Minibinder variants against glutamyl-tRNA(Gln) amidotransferase subunit E

The binder covered a largely helical surface of glutamyl-tRNA(Gln) amidotransferase subunit E from Alphaproteobacteria, running from the start of the chain shown, across its first helices, to helices and loops further along the sequence. The binder itself had 69 residues and met this surface with two helices. All structures and effects on binding were computed, and none was tested experimentally.

Target sequence: MRVPVSSEWVENMDTRTLVNQALKQAMKDKAAQRLTTLRLINAAIKDKEIAARGTDGETSIGDAEILAILGKMTKQRNESARAYEEGGRLDLAERELEEITIIEEFLPKQLDEEEIRAAVKAAVIETNAASIRDMGKVMGALKAKFTGQMDFGKVGPMVKDELCKDGGC

Starting binder sequence: GEEEKEEALSAIENAVLRTMIAALQIKFMIQRNKSLSEEEKKAAIKKAGEVAEYILDKLKAEYDRVAAQ

Predicted complex (target, then binder):
């Protein structure tokens, strides 16, 4: 077993390294379903790195880009799970939700609905947003702070509702 | 028995991994905290690393104890 021994390991630790370690552990544990999801994560990271080549030779992507990839993966799986549920395929819906749980291990803690509403109110105040015309400013502030912690497709209507509360429509 | 030992070692290995993942999540939260200066972020990340190292040292000691049985 290997344990980090450098006092600076947290500063140098990145999401890619931990995904690779989790993948190796899943193979050792023979955790087939977990292994499948971790391989999909690795593939998505690799695909993004391939797309990034051609600027300065070989390029690895940083944690910000990886968090965006993982957030997109969870959004897509939530949409698929809803489609499977509507189609009566609850077995496939549950499979999608299990994959989300694994992906979320590598994301910051997800905000619940009350936390999201509080974040929306704070973002409206922070940006001095007064009307729906300011929605882009509010969404930009939320994305800067909470990418990987909320589904921005669902948050947009909440921002609109908040701006409309005081006649800002 | 040997099966129980193997399960215990695997559980400790998984606890090590979970500890490192938790430290990464804390690092992300600190890096995104706009109320902190860059110097405050660096200090907080270092502190989180020290806490994680303490936990990892305990897990390593337990791993070595079990492995020696």
């Amino acid at each position: 077993m290997r344990v980090p021994v450098s006092s600076e390991w947290v500063e140098n630790m990145d999401t890619r390294t931990l995904v690779n370690q989790a993948l190796k552990q899943a193979m050792k544990d023979k955790a087939a379903q977990r292994l499948t999801t971790l391989r999909l994560i690795n593939a998505a990271i690799k695909d993004k790195e391939i797309a990034a080549r051609g600027t300065d030779g070989e390029t690895s992507i940083g944690d910000a880009e990886i968090l965006a990839i993982l957030g997109k993966m969870t959004k897509q799986r939530n949409e698929s799970a809803r489609a499977y549920e509507e189609g009566g395929r609850l077995d496939l819906a549950e499979r999608e939700l299990e994959e989300i749980t694994i992906i979320e291990e590598f994301l910051p803690k997800q905000l619940d609905e009350e936390e999201i509403r509080a974040a929306v109110k704070a973002a409206v105040i922070e940006t001095n947003a007064a009307s729906i015309r300011d929605m882009g400013k509010v969404m930009g502030a939320l994305k800067a702070k909470f990418t990987g912690q909320m589904d921005f497709g669902k948050v947009g209507p909440m921002v609109k509702d908040e701006l409309c509360k005081d006649g800002g429509c | 028995g040997e099966e129980e030992k193997e399960e215990a070692l695997s559980a400790i290995e998984n606890a090590v991994l979970r500890t490192m993942i938790a430290a990464l999540q804390i690092k992300f939260m600190i890096q995104r905290n706009k109320s902190l200066s860059e110097e405050e972020k660096k200090a907080a990340i270092k502190k989180a690393g020290e806490v994680a190292e303490y936990i990892l040292d305990k897990l390593k000691a337990e791993y070595d104890r079990v492995a020696a049985q």

Each variant was made from the best design so far, initially the starting binder, and compared with it. Changes always refer to binder residues.

N14→K + V16→F weakened the modelled interaction. In the binder's first helix, the lysine replaced a hydrogen bond to target D29 with a salt bridge, and the phenylalanine reached target V3 as well as M1. However, binder S10 lost its hydrogen bond to target D29, and binder E53 no longer lay against target W9. These losses may have outweighed the gains.

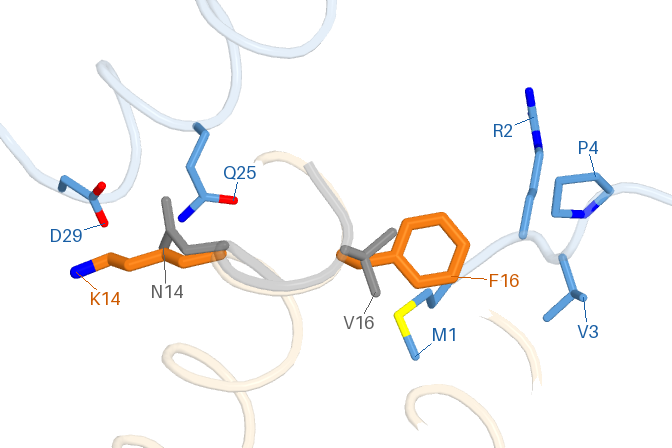
N14→K + V16→F near target M1, V3, Q25 and D29, with old side chains in gray, new ones in orange and target residues in blue. Here and below, any dashes link polar atoms that lie close in one sampled model; the text counts only contacts that most of the models share.

L17→R + F28→R made binding much less likely, by the model. Binder L17 had rested against target Q21, A22 and Q25, and binder F28 against target D63, L67 and P108. The variant could not be placed reliably, perhaps because charged groups were costly to bury where hydrophobic side chains had been.

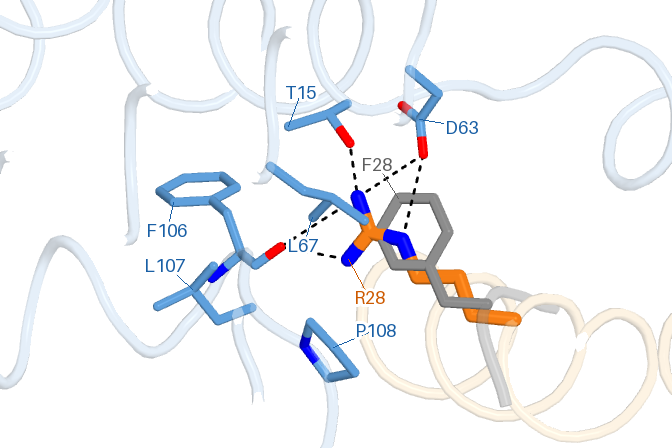
F28→R with target D63, L67 and P108.

N14→D + I21→P was expected to hurt, and gave no dependable binding position. Aspartate put a negative charge where asparagine had hydrogen-bonded to the acidic target D29. Proline removed the side chain that met target E105 and F106, and may have distorted the first helix. Either change could have been responsible.

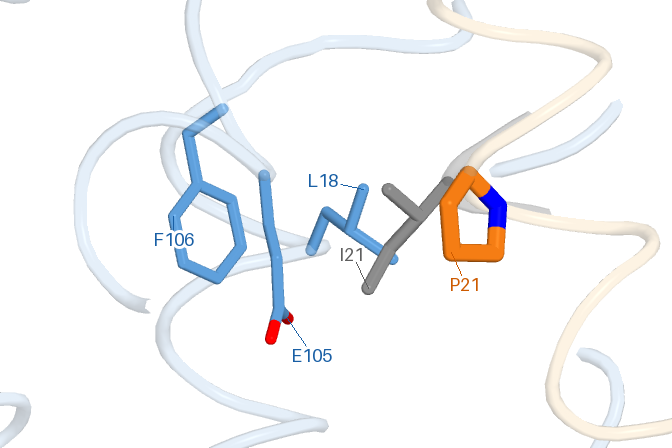
I21→P with target L18, E105 and F106.

With L17→K alone, the modelled interaction became much weaker. The leucine had lain along the target helix bearing Q21, A22 and Q25, and with lysine no clear complex emerged. Despite the polar glutamines, this patch seemed to need a nonpolar partner, consistent with the earlier variant carrying arginine here.

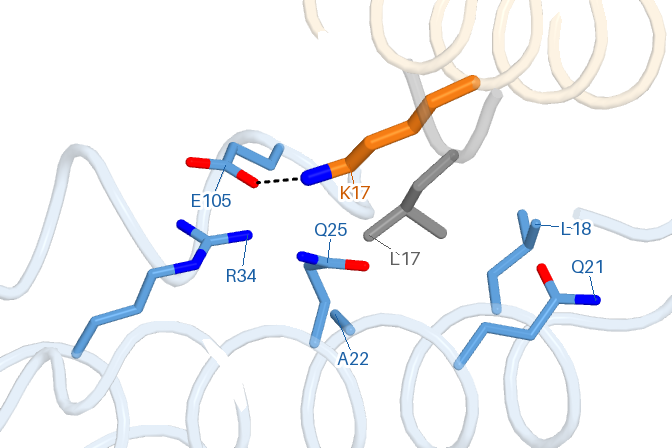
L17→K with target Q21, A22, Q25 and R34.

The K42→Y + G49→Y variant was less likely to bind, by the model. These second-helix positions had only grazed the target, the lysine at E11 and the glycine at W9 and V10. A ring in place of glycine may have caused crowding, but the predicted arrangement was too uncertain to show it.

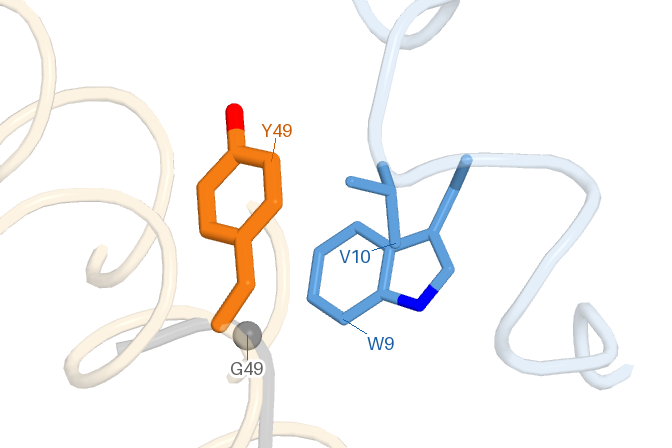
G49→Y with target W9 and V10.

K27→I was expected to hurt badly. From the first helix, the lysine had reached along target V10 and hydrogen-bonded to the target backbone at V10, E11 and M13. An isoleucine side chain cannot donate such bonds, which probably explained why the binder no longer had a well-defined position.

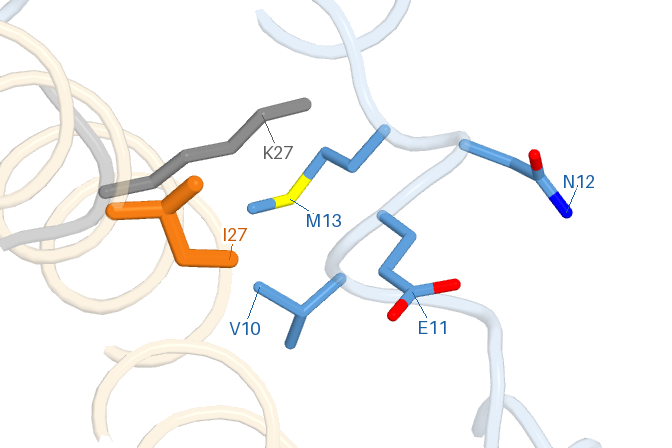
K27→I overlaid on the earlier design's pose, with target V10, E11, N12 and M13.

E50→K left the modelled interaction about as strong as before. The glutamate, on the second helix, had made no consistent contact, and the lysine only brushed target S7. Binder R32 and E53 shifted their contacts, but this position appeared too peripheral for its charge to matter much. The change was not kept.

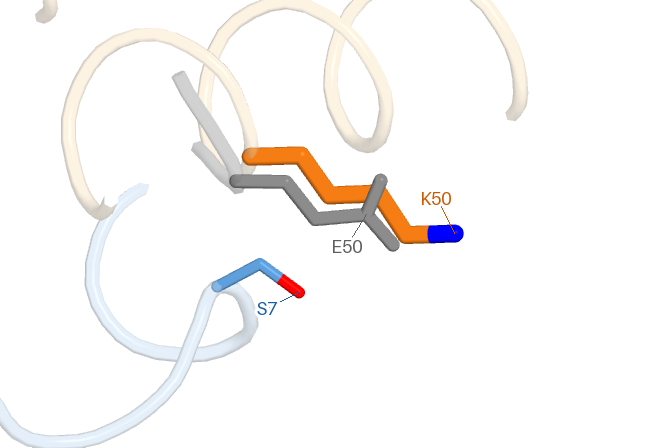
E50→K with target S7.

By the model, K27→I + Y63→Q left the binder far less likely to bind. It removed the lysine's backbone hydrogen bonds along with the tyrosine that lay against target M1, and no reliable complex was predicted. Since K27→I had been very damaging alone, the glutamine's own effect could not be judged.

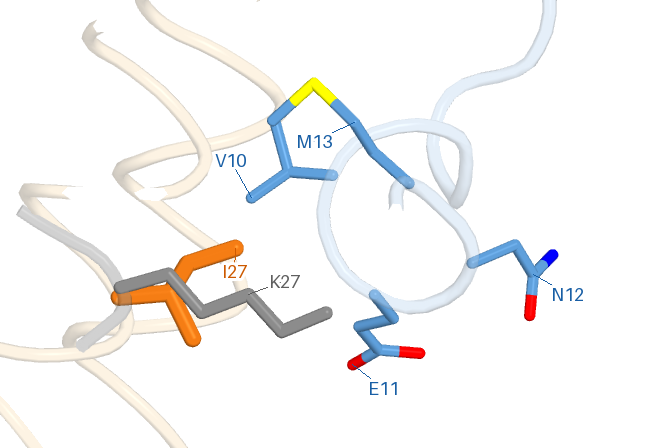
K27→I from this pair, superimposed on the earlier design's pose beside target V10, E11 and M13.

L24→W was expected neither to help nor to hurt. The larger side chain, on the first helix, kept contact with target M13, D14 and L18 and exchanged T15 for L67. Binder E13 gained a hydrogen bond to target Q25, while binder F28 lost target D63. The site seemed to accept extra bulk without rewarding it, and leucine stayed.

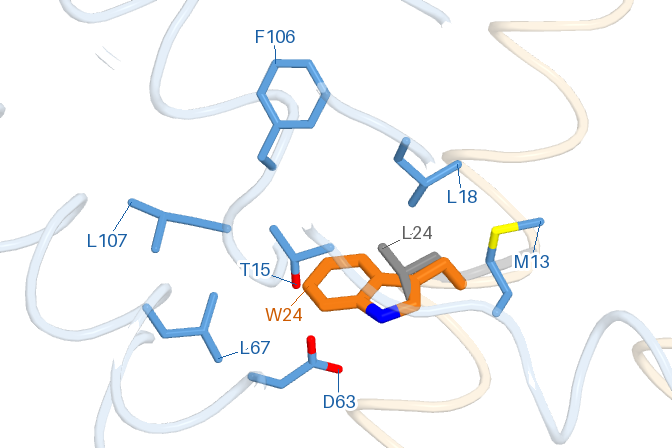
L24→W with target M13, T15, L18 and L67.

After V16→W + M20→E, the modelled interaction was weaker. The tryptophan spread over target M1, R2 and P4. The glutamate formed a salt bridge with target R2 but gave up methionine's contact with P4, and it remained against target W9 and L18. Holding a charge beside those nonpolar residues may have cost more than the new contacts returned.

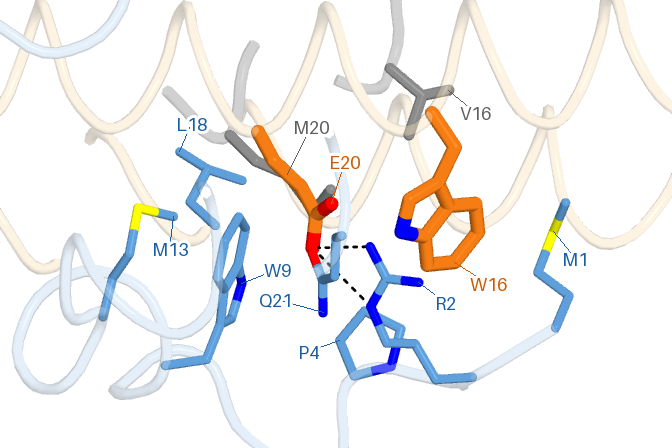
V16→W + M20→E with target M1, R2, P4, W9 and L18.

A48→L + E53→Q was expected to help, and became the best design so far. On the second helix, leucine reached target V10, where alanine had made no lasting contact. Glutamine kept the hydrogen bond to target W9, added one to the backbone of target P4, and lay against target S6 and S7. Either change, or both, may have improved the fit around this stretch.

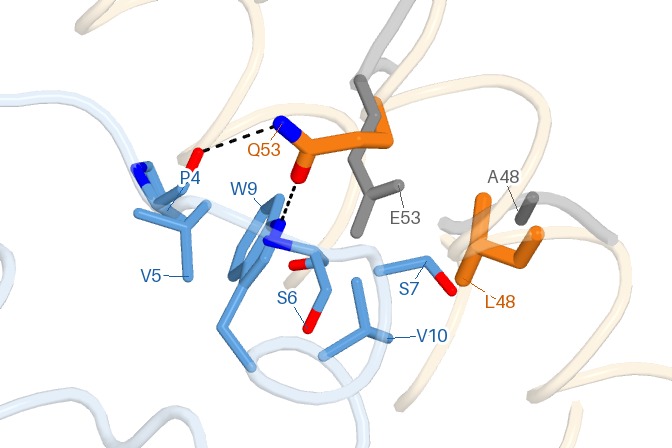
A48→L + E53→Q with target P4, S6, S7, W9 and V10.

On that new background, Q53→S + K60→F left binding about equally likely, by the model, and was not kept. Serine still hydrogen-bonded to target W9, with backbone bonds to target V5 and S6 instead of P4. Phenylalanine met target R2 and V3, where lysine had met M1 and V3. A new salt bridge from binder D64 to target R2 may have offset contacts lost by binder V16 and M20.

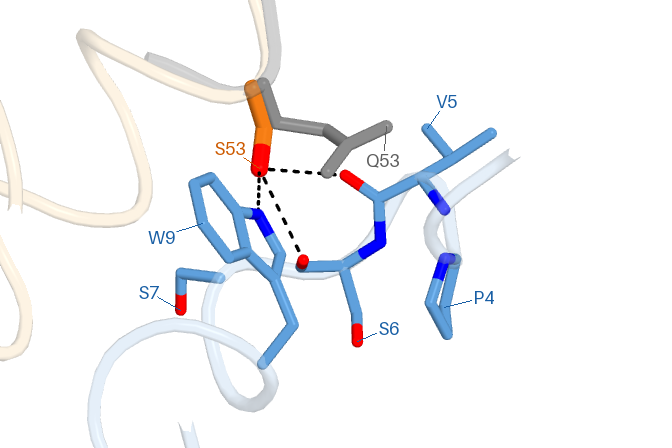
Q53→S with target P4, V5, S6 and W9.

V16→L + M20→H gave a weaker modelled interaction. Leucine did not maintain valine's contacts with target M1 and V3, and histidine kept target W9 and L18 but lost P4. Binder E13 and Y63 also came away from target M1, suggesting a looser hold on the start of the target chain.

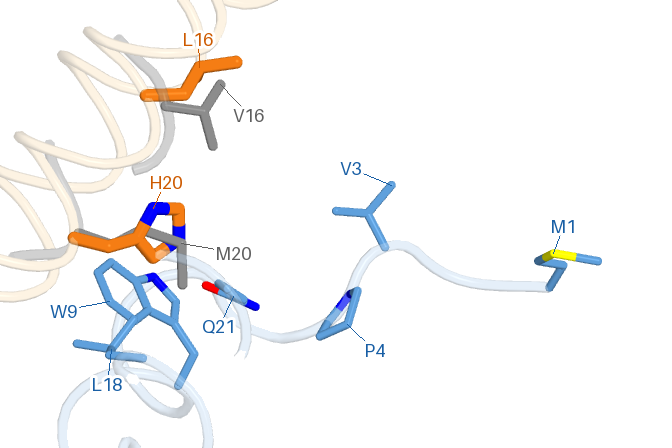
V16→L + M20→H with target M1, V3, P4, W9 and L18.

L24→D + K60→L was expected to hurt severely, and left the binder's placement unresolved. Binder L24 had nestled among target M13, T15 and L18, while binder K60 had covered target M1 and V3. Because tryptophan at 24 and a pair including phenylalanine at 60 had been tolerated, the short, charged aspartate was the likelier cause, though it was not tried alone.

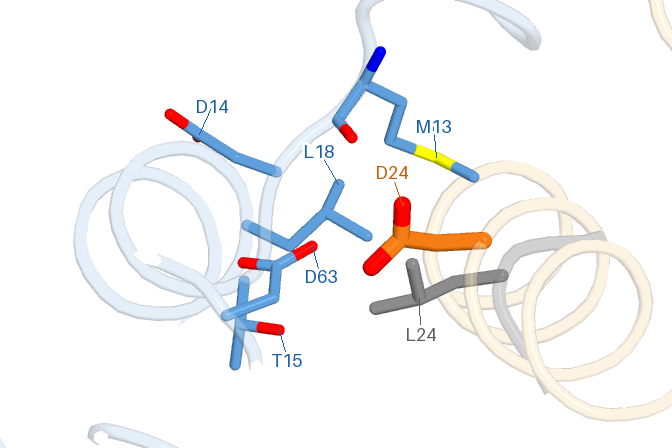
L24→D overlaid on the earlier design's pose, with target M13, D14, T15 and L18.

M29→A made the design more likely to bind, by the model, and was carried forward. This first-helix position only skimmed the target, near K109 and Q149 before and P108 and Q149 after. Binder I21 traded target F106 for L18, binder K34 gained a backbone hydrogen bond with target A144, and binder Q25 lost its bond to target L107. The smaller residue may have let the helix settle differently, but the contacts gave no clear explanation.

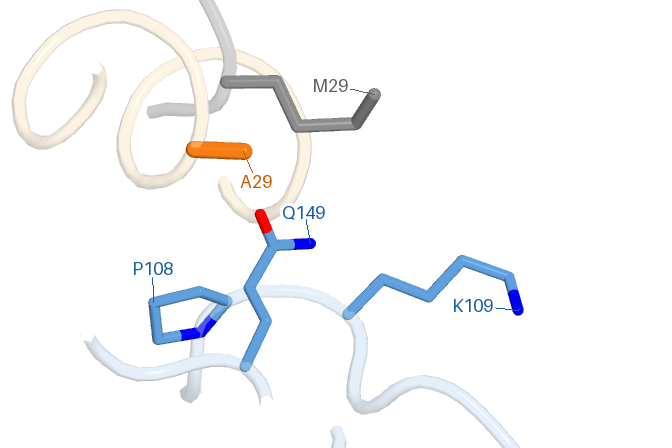
M29→A with target P108, K109 and Q149.

With S10→L + Q25→L added, the modelled interaction grew stronger, and both changes were kept. Binder S10 had made only glancing contact, whereas leucine leaned on target K28. Binder Q25 had hydrogen-bonded to the backbone of target E104 and E105, and its replacement sat against target L107 and P108. Added nonpolar contact plausibly outweighed the lost bonds, though neither leucine was tried separately.

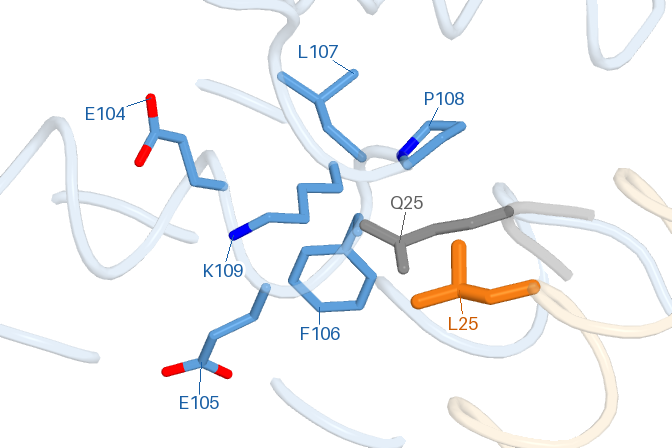
Q25→L with target E104, E105, L107 and P108.

A23→M + E50→F was expected to make little difference and was not kept. Methionine touched target W9, as alanine had, and phenylalanine made firmer contact with target S7 than glutamate did. Binder Q53 lost its hydrogen bond to target W9, which may have cancelled any gain.

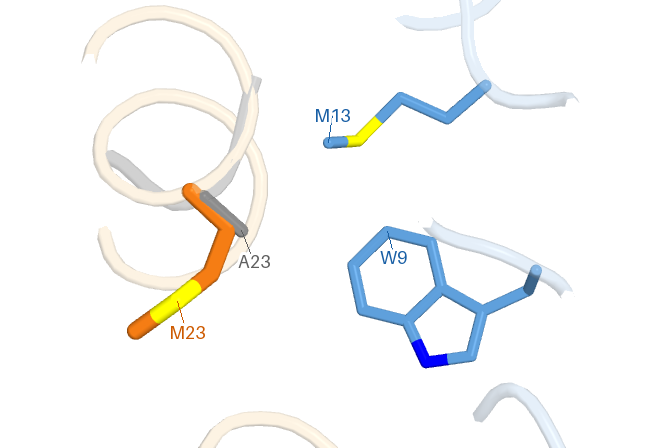
A23→M with target W9 and M13.

With A23→I, the modelled interaction stayed about the same, so alanine was retained. Isoleucine extended beyond target W9 to V10 and M13. Meanwhile, binder Q53 gained a hydrogen bond to the backbone of target V5 but left S6 and S7, and binder I12 lost target M1. Extra bulk here seemed mainly to redistribute contacts.

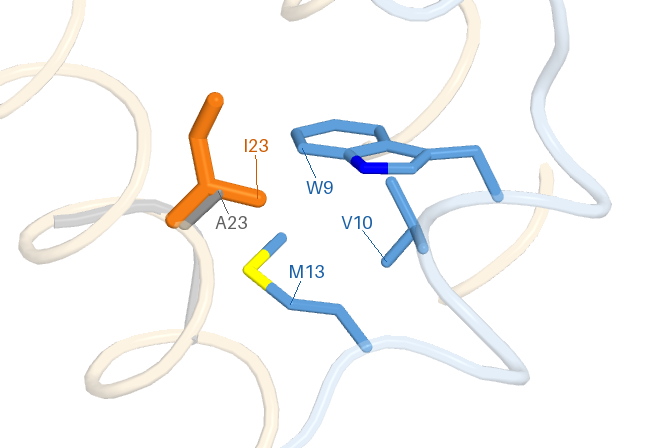
A23→I with target W9, V10 and M13.

The best design overall carried S10→L + Q25→L + M29→A + A48→L + E53→Q. By the model, it was far more likely to bind than the starting binder, and its interface was predicted with confidence.

Final binder sequence: GEEEKEEALLAIENAVLRTMIAALLIKFAIQRNKSLSEEEKKAAIKKLGEVAQYILDKLKAEYDRVAAQ

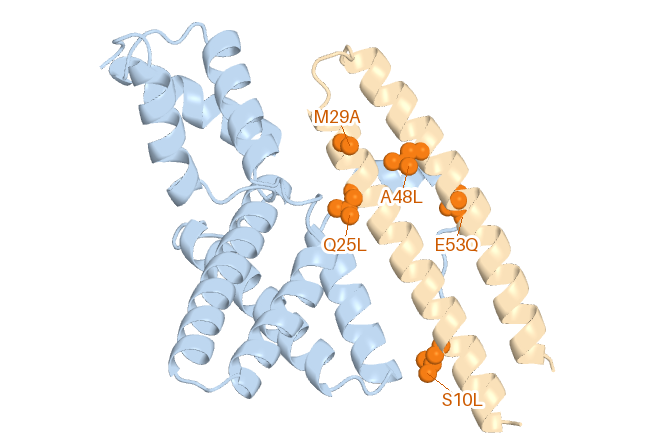
The final complex, with the target in pale blue, the binder in pale orange and side chains that differ from the start as orange spheres.

The predictions favored a first helix with a largely hydrophobic face. Binder V16, L17, M20, I21 and L24 covered the start of the target chain and the surface around target L18, while binder F28 reached target L67. Binder K27 appeared to be a key polar anchor, with a long side chain donating hydrogen bonds to the target backbone. A small residue was preferred at binder position 29, and leucines at 10 and 25 were favored as a pair. On the second helix, the favored pair was a leucine at 48 against target V10 and a glutamine at 53 hydrogen-bonding to target W9 and the nearby backbone.

The predictions argued most clearly against lysine at binder position 17 and against replacing binder K27 with isoleucine. Paired changes also cautioned against charges at 20, 24 or 28, histidine at 20, proline at 21, larger residues at 16 or 49, and replacing binder N14, although these effects were not separated from their partners'. Extra bulk at 23 or 24 and substitutions at 50 were tolerated, but brought no predicted gain.